# Editing a minibinder against an Erysipelothrix response regulator

The target was a response regulator transcription factor from Erysipelothrix.

Target sequence: MITTLIIDSDSKYLETLSKGLEANNYKVLTASSAMEGIEQFAMKNSLLVISEYDLDDTNGIKLLASVKRMVPTARTVLMTASLTDAIEIEALAEDIDVVWEKNKSINVLLAYMERMFDSYFDKSTQLSLFSISENMLMDVDNQVITKDGVDIPMTPIELGIIGHFLANRGDVVSRRQIIDNIWNEPYSEELERKVDVHIRNIRKKLNLSSIYTVRGKGYRWSENPHRV

Starting binder sequence: SEERREVVKELRKAIAQIIFDQGNFGAIEILREVRELIEKLTPEDMREFIEILRKIAEEGLGPEEVRAAVEEMKKRLQ

Co-folded model of the target and the binder:
Amino acid sequence: MITTLIIDSDSKYLETLSKGLEANNYKVLTASSAMEGIEQFAMKNSLLVISEYDLDDTNGIKLLASVKRMVPTARTVLMTASLTDAIEIEALAEDIDVVWEKNKSINVLLAYMERMFDSYFDKSTQLSLFSISENMLMDVDNQVITKDGVDIPMTPIELGIIGHFLANRGDVVSRRQIIDNIWNEPYSEELERKVDVHIRNIRKKLNLSSIYTVRGKGYRWSENPHRV
Amino acid sequence: SEERREVVKELRKAIAQIIFDQGNFGAIEILREVRELIEKLTPEDMREFIEILRKIAEEGLGPEEVRAAVEEMKKRLQ
Repeated sequence: MITTLIIDSDSKYLETLSKGLEANNYKVLTASSAMEGIEQFAMKNSLLVISEYDLDDTNGIKLLASVKRMVPTARTVLMTASLTDAIEIEALAEDIDVVWEKNKSINVLLAYMERMFDSYFDKSTQLSLFSISENMLMDVDNQVITKDGVDIPMTPIELGIIGHFLANRGDVVSRRQIIDNIWNEPYSEELERKVDVHIRNIRKKLNLSSIYTVRGKGYRWSENPHRV
Repeated sequence: SEERREVVKELRKAIAQIIFDQGNFGAIEILREVRELIEKLTPEDMREFIEILRKIAEEGLGPEEVRAAVEEMKKRLQ
């Protein structure tokens, strides 16, 4: 079930659009301002962000461009009642995926959304790519984590471990689960030790505070409350 | 009051400039604290906060300067 964040200062429109998307098997989060929206995006890993152009604190293109800079694989939709050439040109320049006019049927929006999410694996990969509380973004293709604006080279195993934690935020992940998901080898005590070594090295390399040891059970990624 | 509403609008715009124009995404983590400050600061203190935030945005300063500004405003509530 795809999580969609909708940002619009019009609370009646938010409710109407939310119901339409939920009826079509989307999980919907709502925000009434750009600041509320980006905060929710940071906390809840939405695959799709839909924003009205006219927001009180900034415009929707700036918001959606920030979403793309934070998570390049996130899908972005600008919606507006008053589309102009200038808005459309700016949206294209910021690599916004879709510009949708609010006077059109919700079925047009749903058709764009269905086309954007034809692959389940793309959705899963996008959810596991970032942490706002650690100010970091994974770039799996280039084997890099950008943290605090600095690119840090990462191995495929390190990315796999971090991605698994981010996909399972708040859940205790056992050493066996990490092994089964990351290594193409049978379980062994040696692999458990390797997991502990890799996690220690990841914590140090990225200066992470979000990975907690759960004694006797494994590890948990928890977003730091002071960071969100 | 109309004065307070207008100052809060200006404060929100200054924060948005830091996050969305300057790309200071580290500042997102302090948004809850800023909302609490908005509820408690006087309009005069908020105007001072706005000027500090505008300077941070104009100079392209980082999240450490935003944190310092928030901590300064918190001290005024003690």

All structures and binding outcomes described here were computed, not measured.

## Round 1

F to L at binder position 20 and R to H at position 35 left predicted affinity about the same. Leucine kept the ring's packing against target A34, I38 and L63 but lost T58, K62 and S66. Histidine traded a salt bridge with target E39 for contact with M43. The binder also shifted, bringing its I19 against target S66 and M70, so gains may have offset losses. The starting design remained the parent sequence.

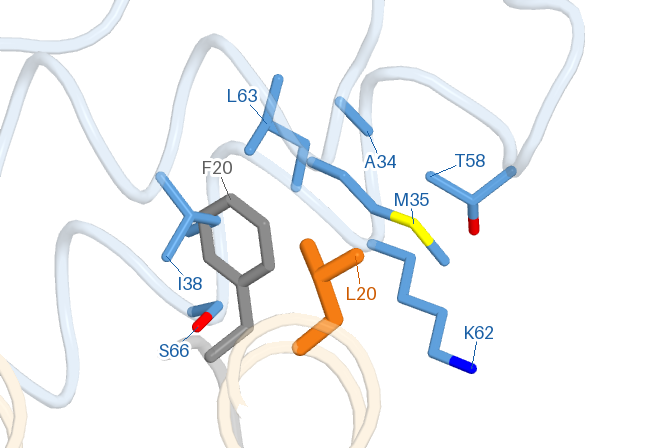
F to L at position 20, with the old side chain gray, the new one orange, and target residues including A34, I38 and L63 blue. The close-ups each come from a single predicted structure, whose polar contacts are dashed; the text follows the consensus of the predictions, so the two can differ.

## Round 2

With F to M at position 25 and R to Y at position 67, the modelled interaction became far weaker. F25 had rested against target S66, R69 and M70, whereas R67 had no lasting contact. Losing the ring was a plausible cause, but the variant could not be placed reliably, and neither edit was kept.

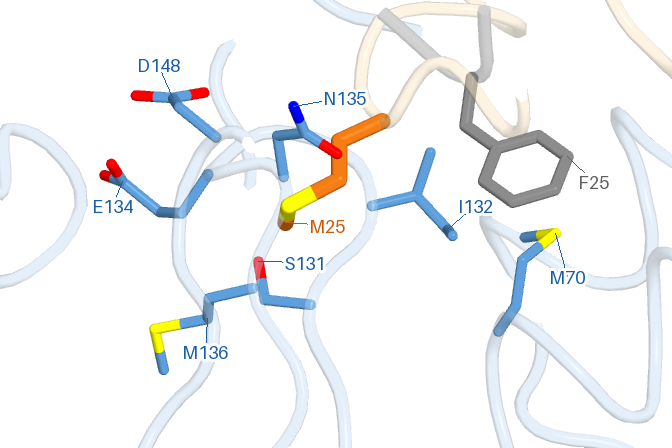
F to M at position 25, overlaid on the parent's pose near target M70, S131 and I132.

## Round 3

F to L at position 20, this time alone, was predicted to weaken binding greatly. The ring had spanned a patch including target A34, I38 and L63, and without it no dependable binding arrangement emerged. Comparison with round 1 suggested that H35 had compensated there for the smaller leucine.

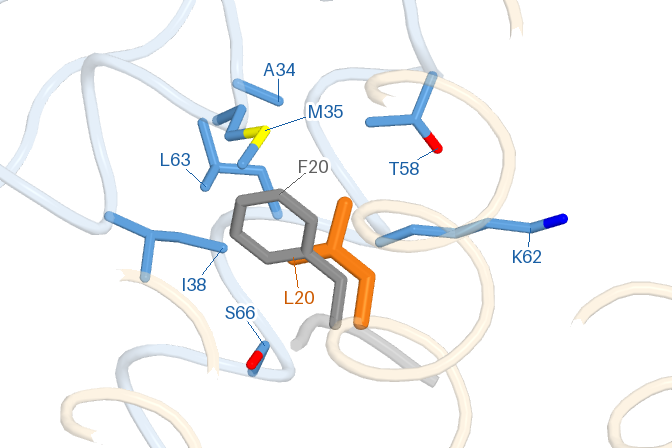
F to L at position 20 among target A34, I38, K62 and L63.

## Round 4

Predicted affinity fell sharply after A to M at position 16 and E to F at position 33. A16 had touched target D57, while E33 had no steady partner. Methionine may have been too bulky for alanine's place, although the uncertain complex left the two rejected edits impossible to judge separately.

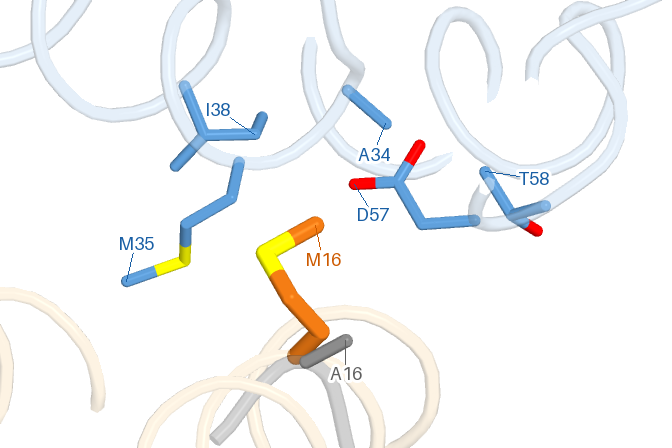
A to M at position 16 beside target M35, D57 and T58.

## Round 5

Combining F to W at position 20 with R to M at position 35 was expected to hurt binding badly. The variant found no convincing position on the target. Tryptophan may have overfilled the site around target I38 and L63, and uncharged methionine could not reproduce the salt bridge to target E39.

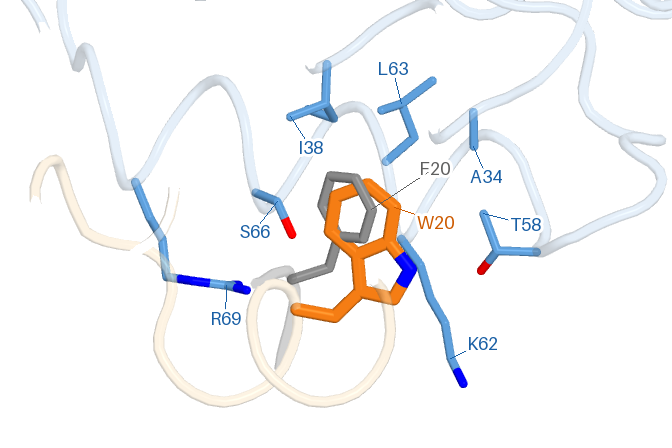
F to W at position 20 with target I38, K62, L63 and S66.

## Round 6

G to Y at position 23 made the modelled interaction weaker. This loop glycine had made no stable target contact, and the variant's placement was doubtful, so contacts offered no explanation. Glycine permits backbone angles that tyrosine adopts poorly, which may have mattered to the loop.

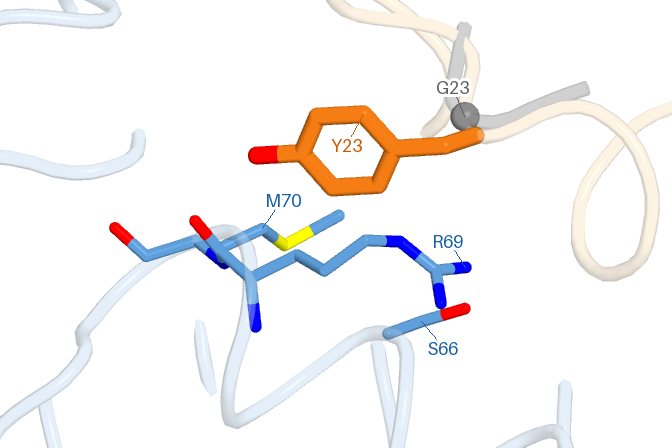
G to Y at position 23 near target S66, R69 and M70.

## Round 7

A to K at position 16 and F to P at position 25 produced a design expected to be a much weaker binder. No trustworthy complex showed whether lysine could pair with target D57, alanine's former neighbour. Proline removed the ring lying against target S66, R69 and M70 and may also have disturbed helix 2. The parent sequence was still the starting design.

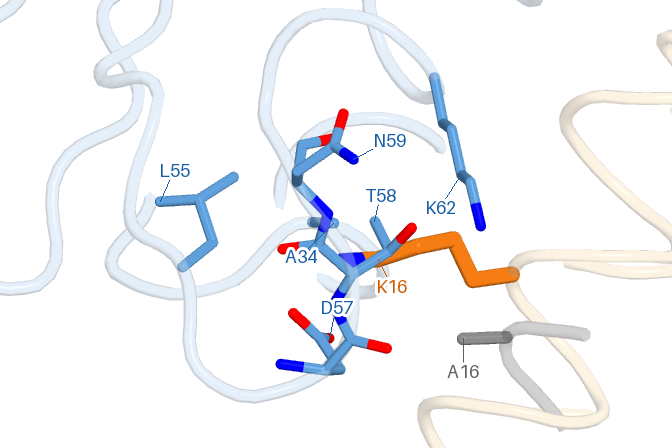
A to K at position 16, superimposed on the parent's pose beside target D57, T58 and K62.

## Round 8

After E to P at position 29, predicted affinity rose substantially. Neither residue touched the target consistently, so the contacts did not account for the gain. Proline may have constrained helix 2 in a useful shape, or removing a negative charge may have helped near an acidic surface. P29 entered the parent sequence.

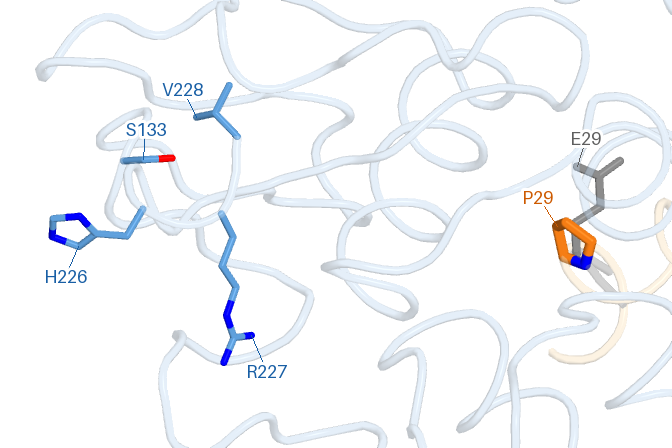
E to P at position 29 with target S133, H226, R227 and V228.

## Round 9

F to M at position 20 and D to Y at position 21 were predicted to weaken binding severely. The edits removed both the ring against target I38 and L63 and the carboxylate paired with target K62. Either loss could have mattered, and the binder no longer had a well-defined placement.

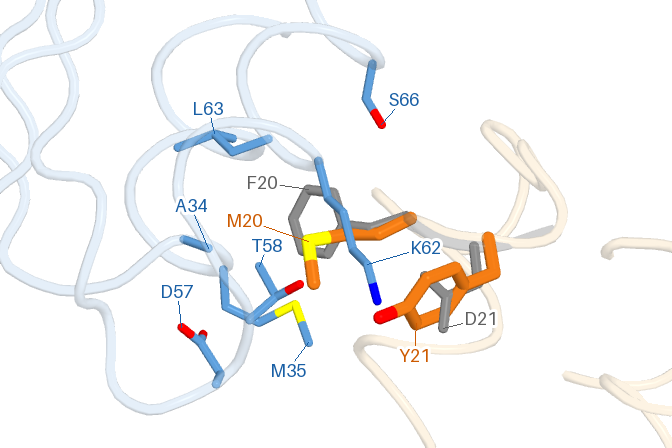
F to M at position 20 and D to Y at position 21, overlaid on the parent's pose near target K62, L63 and S66.

## Round 10

L to E at position 31 caused a large fall in predicted affinity. Leucine on helix 2 had lain against target M35 and E39. Although the new arrangement was unresolved, glutamate probably suited neither the nonpolar methionine nor the like-charged E39. The edit was dropped.

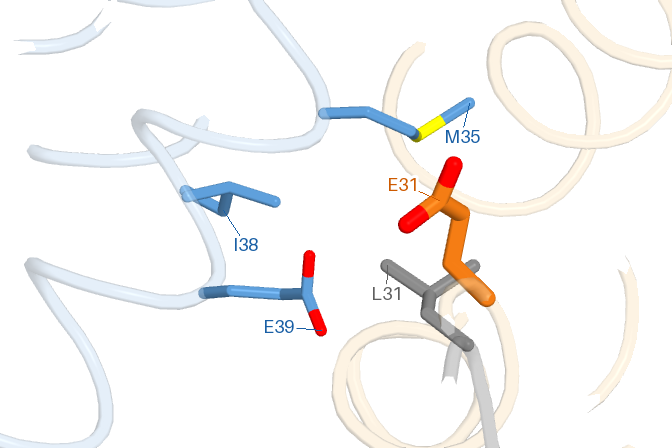
L to E at position 31, placed on the parent's pose beside target M35, I38 and E39.

## Round 11

With I to F at position 15 and L to Y at position 31, the modelled interaction got stronger. Both rings preserved contact with target M35, and Y31 also kept E39. Binder A16 now reached target M35 too, while binder R12 gained packing and a salt bridge with target D57. Aromatic rings associate well with methionine, which may explain the gain, though neither edit could be credited individually. Both joined the parent sequence.

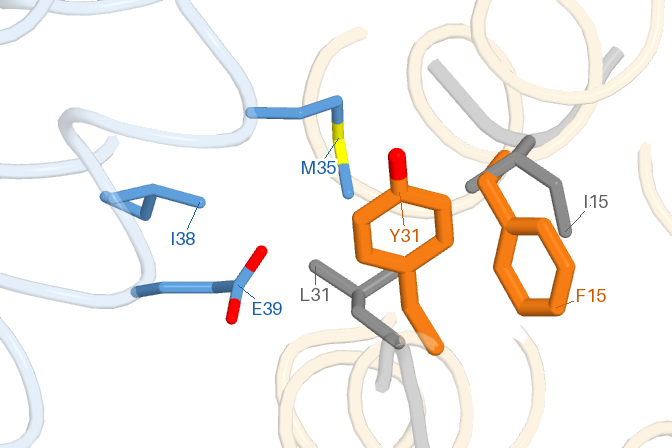
L to Y at position 31 and I to F at position 15 around target M35, I38 and E39.

## Round 12

R to K at position 12, paired with Y to L at position 31, was expected to hurt binding. Lysine still touched target M35 but lacked arginine's salt bridges to D56 and D57. Leucine retained tyrosine's partners, while binder A16 and I19 lost target M35. Arginine's broader charged group may have served the acidic loop better, but the loss of tyrosine could also have contributed.

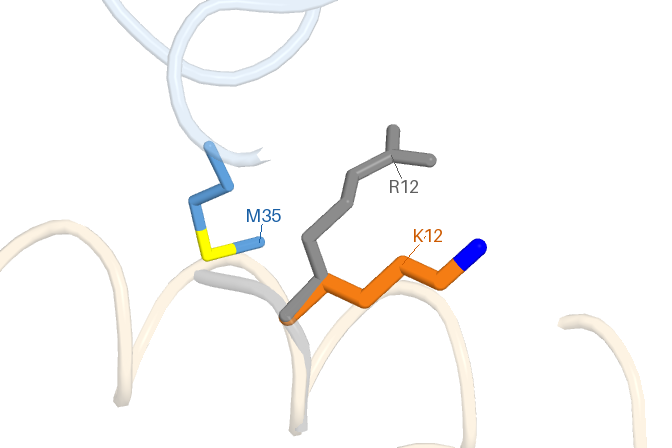
R to K at position 12 beside target M35, with the parent binder overlaid on the new pose.

## Round 13

F to E at position 20 made the modelled interaction much weaker. The ring had occupied a largely nonpolar site including target A34, M35, I38 and L63. Burying a carboxylate there would probably have been costly, consistent with the absence of a reliable complex.

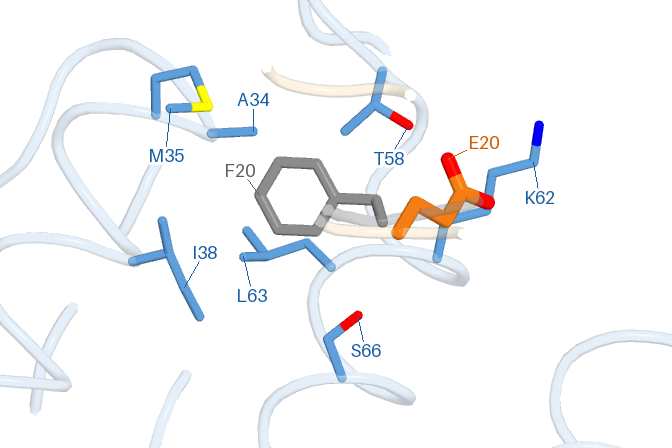
F to E at position 20, set on the parent's pose among target A34, M35, I38 and L63.

## Round 14

Predicted affinity fell steeply with F to G at position 15. Glycine only grazed target M35, against which the ring had packed, and binder D21 lost its packing with target K62. Besides removing nonpolar surface, glycine may have loosened helix 1.

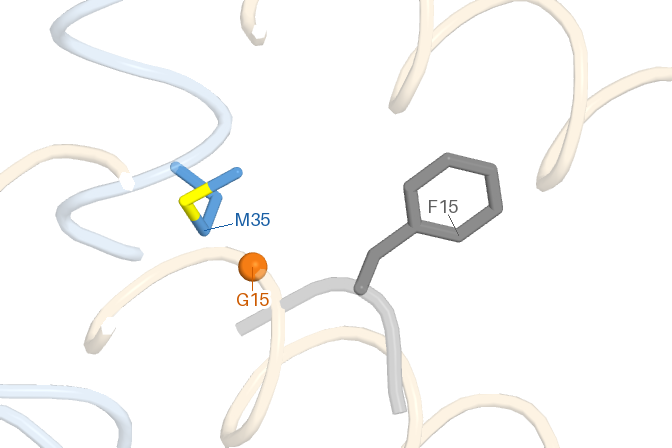
F to G at position 15 near target M35, with the parent binder superimposed on the new pose.

## Round 15

The design carrying F to I at position 15 and I to M at position 28 was expected to be a far weaker binder. I15 scarcely reached target M35, and position 28 exchanged target I38 and M70 for M35 and I132. The binder moved, and its R12 lost target M35 and D57, suggesting that the disruption spread beyond the edited sites.

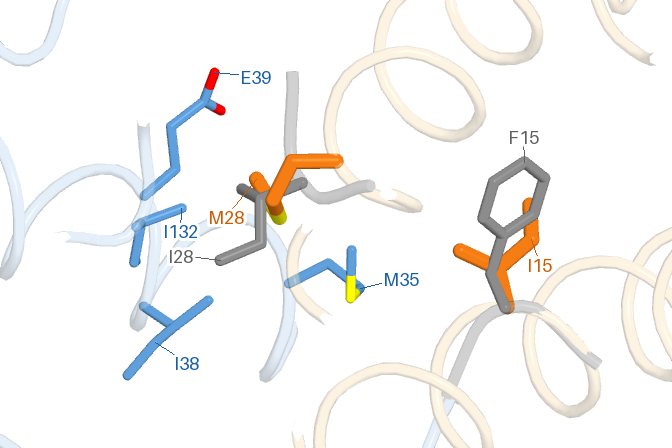
I to M at position 28 and F to I at position 15 near target M35, I38, E39 and I132, with the parent binder on the new pose.

## Round 16

On its own, F to I at position 15 was predicted to weaken binding. Isoleucine still met target M35, and binder F25 gained target F130, but binder R12 lost its salt bridge to target D57 and binder Y31 lost target E39. F15 therefore appeared to support neighbouring contacts. The milder decline than in round 15 implied that M28 had added a penalty there.

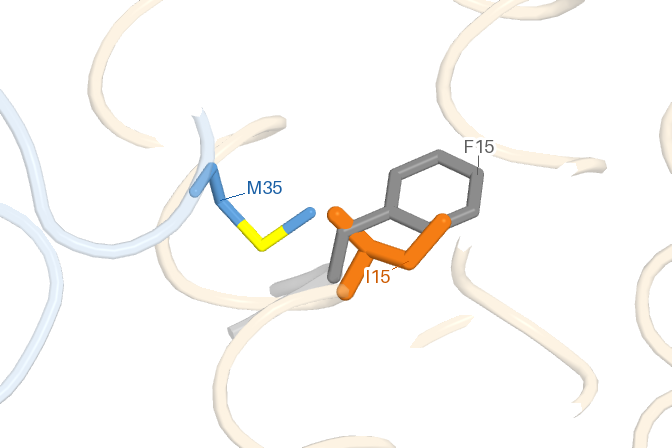
F to I at position 15 beside target M35, with the parent binder aligned to the new pose.

## Round 17

I to F at position 28 and R to K at position 32 lowered predicted affinity greatly. F28 reached target M35 and I132 but lost M70, as did binder F25. R32 had formed a salt bridge with target E39 and touched M43, whereas lysine merely brushed E39 and N224. Altered packing, the lost ion pair or both may have been responsible.

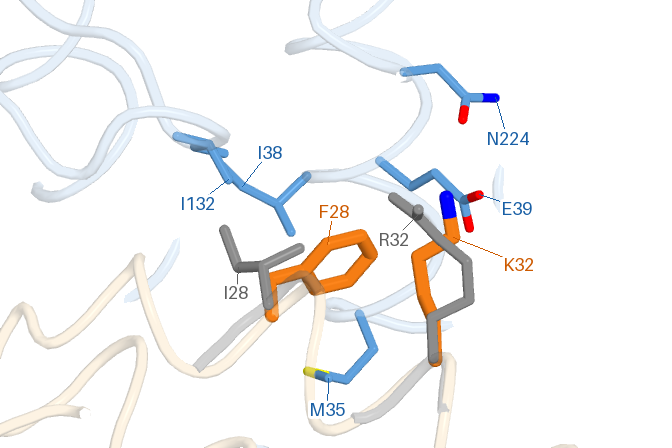
I to F at position 28 and R to K at position 32 near target M35, E39, I132 and N224, with the parent binder on the new pose.

## Round 18

I to Y at position 28 together with Y to L at position 31 was expected to hurt binding severely. I28 had fitted against target I38, E39 and M70, and Y31 against M35 and E39. The variant could not be positioned with any certainty. Crowding at position 28 was a possible cause, but no edit there had been tested alone. The parent sequence stayed unchanged.

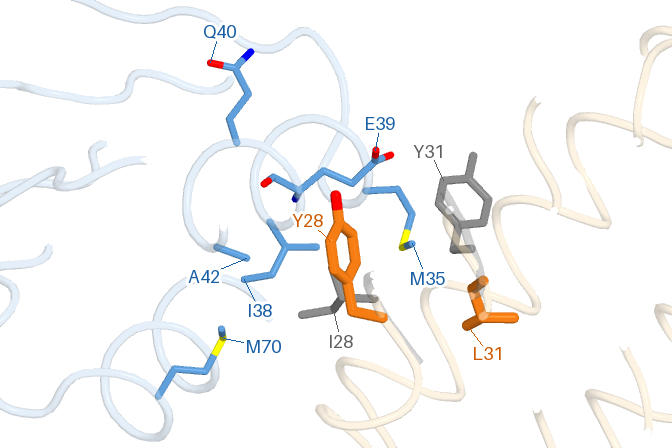
I to Y at position 28 and Y to L at position 31, overlaid on the parent's pose near target M35, I38, E39 and M70.

## The resulting design

The best design came from round 11 and carried I to F at position 15, E to P at position 29 and L to Y at position 31. It was expected to be a far stronger binder than the starting design, and its interface was modelled with confidence.

Final binder sequence: SEERREVVKELRKAFAQIIFDQGNFGAIPIYREVRELIEKLTPEDMREFIEILRKIAEEGLGPEEVRAAVEEMKKRLQ

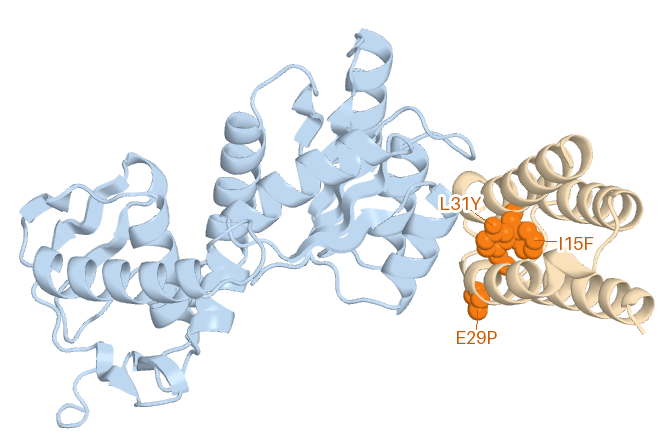
The whole final complex, with the target pale blue, the binder pale orange and side chains differing from the start as orange spheres.

## What the predictions favored

The predictions favored a nonpolar centre with charged partners around it. Binder F20 filled the patch around target A34, I38 and L63, while F15 and Y31, alongside A16 and I19, surrounded target M35. At position 15, phenylalanine outperformed both isoleucine and glycine. Binder F25 and the branched I28 covered target M70. Proline was favored at position 29 despite having no steady contact.

Around this centre, the models paired binder R12 with target D56 and D57, binder D21 with target K62, and binder R32 and R35 with target E39, although no single edit tested these salt bridges alone.

The predictions disfavored glutamate at positions 20 and 31 and tyrosine in place of loop G23. Replacing F20 was tolerated only when leucine came with H35. On the less direct evidence of paired edits, they also favored keeping A16 small, F25 aromatic and I28 compact, and retaining arginine rather than lysine at positions 12 and 32.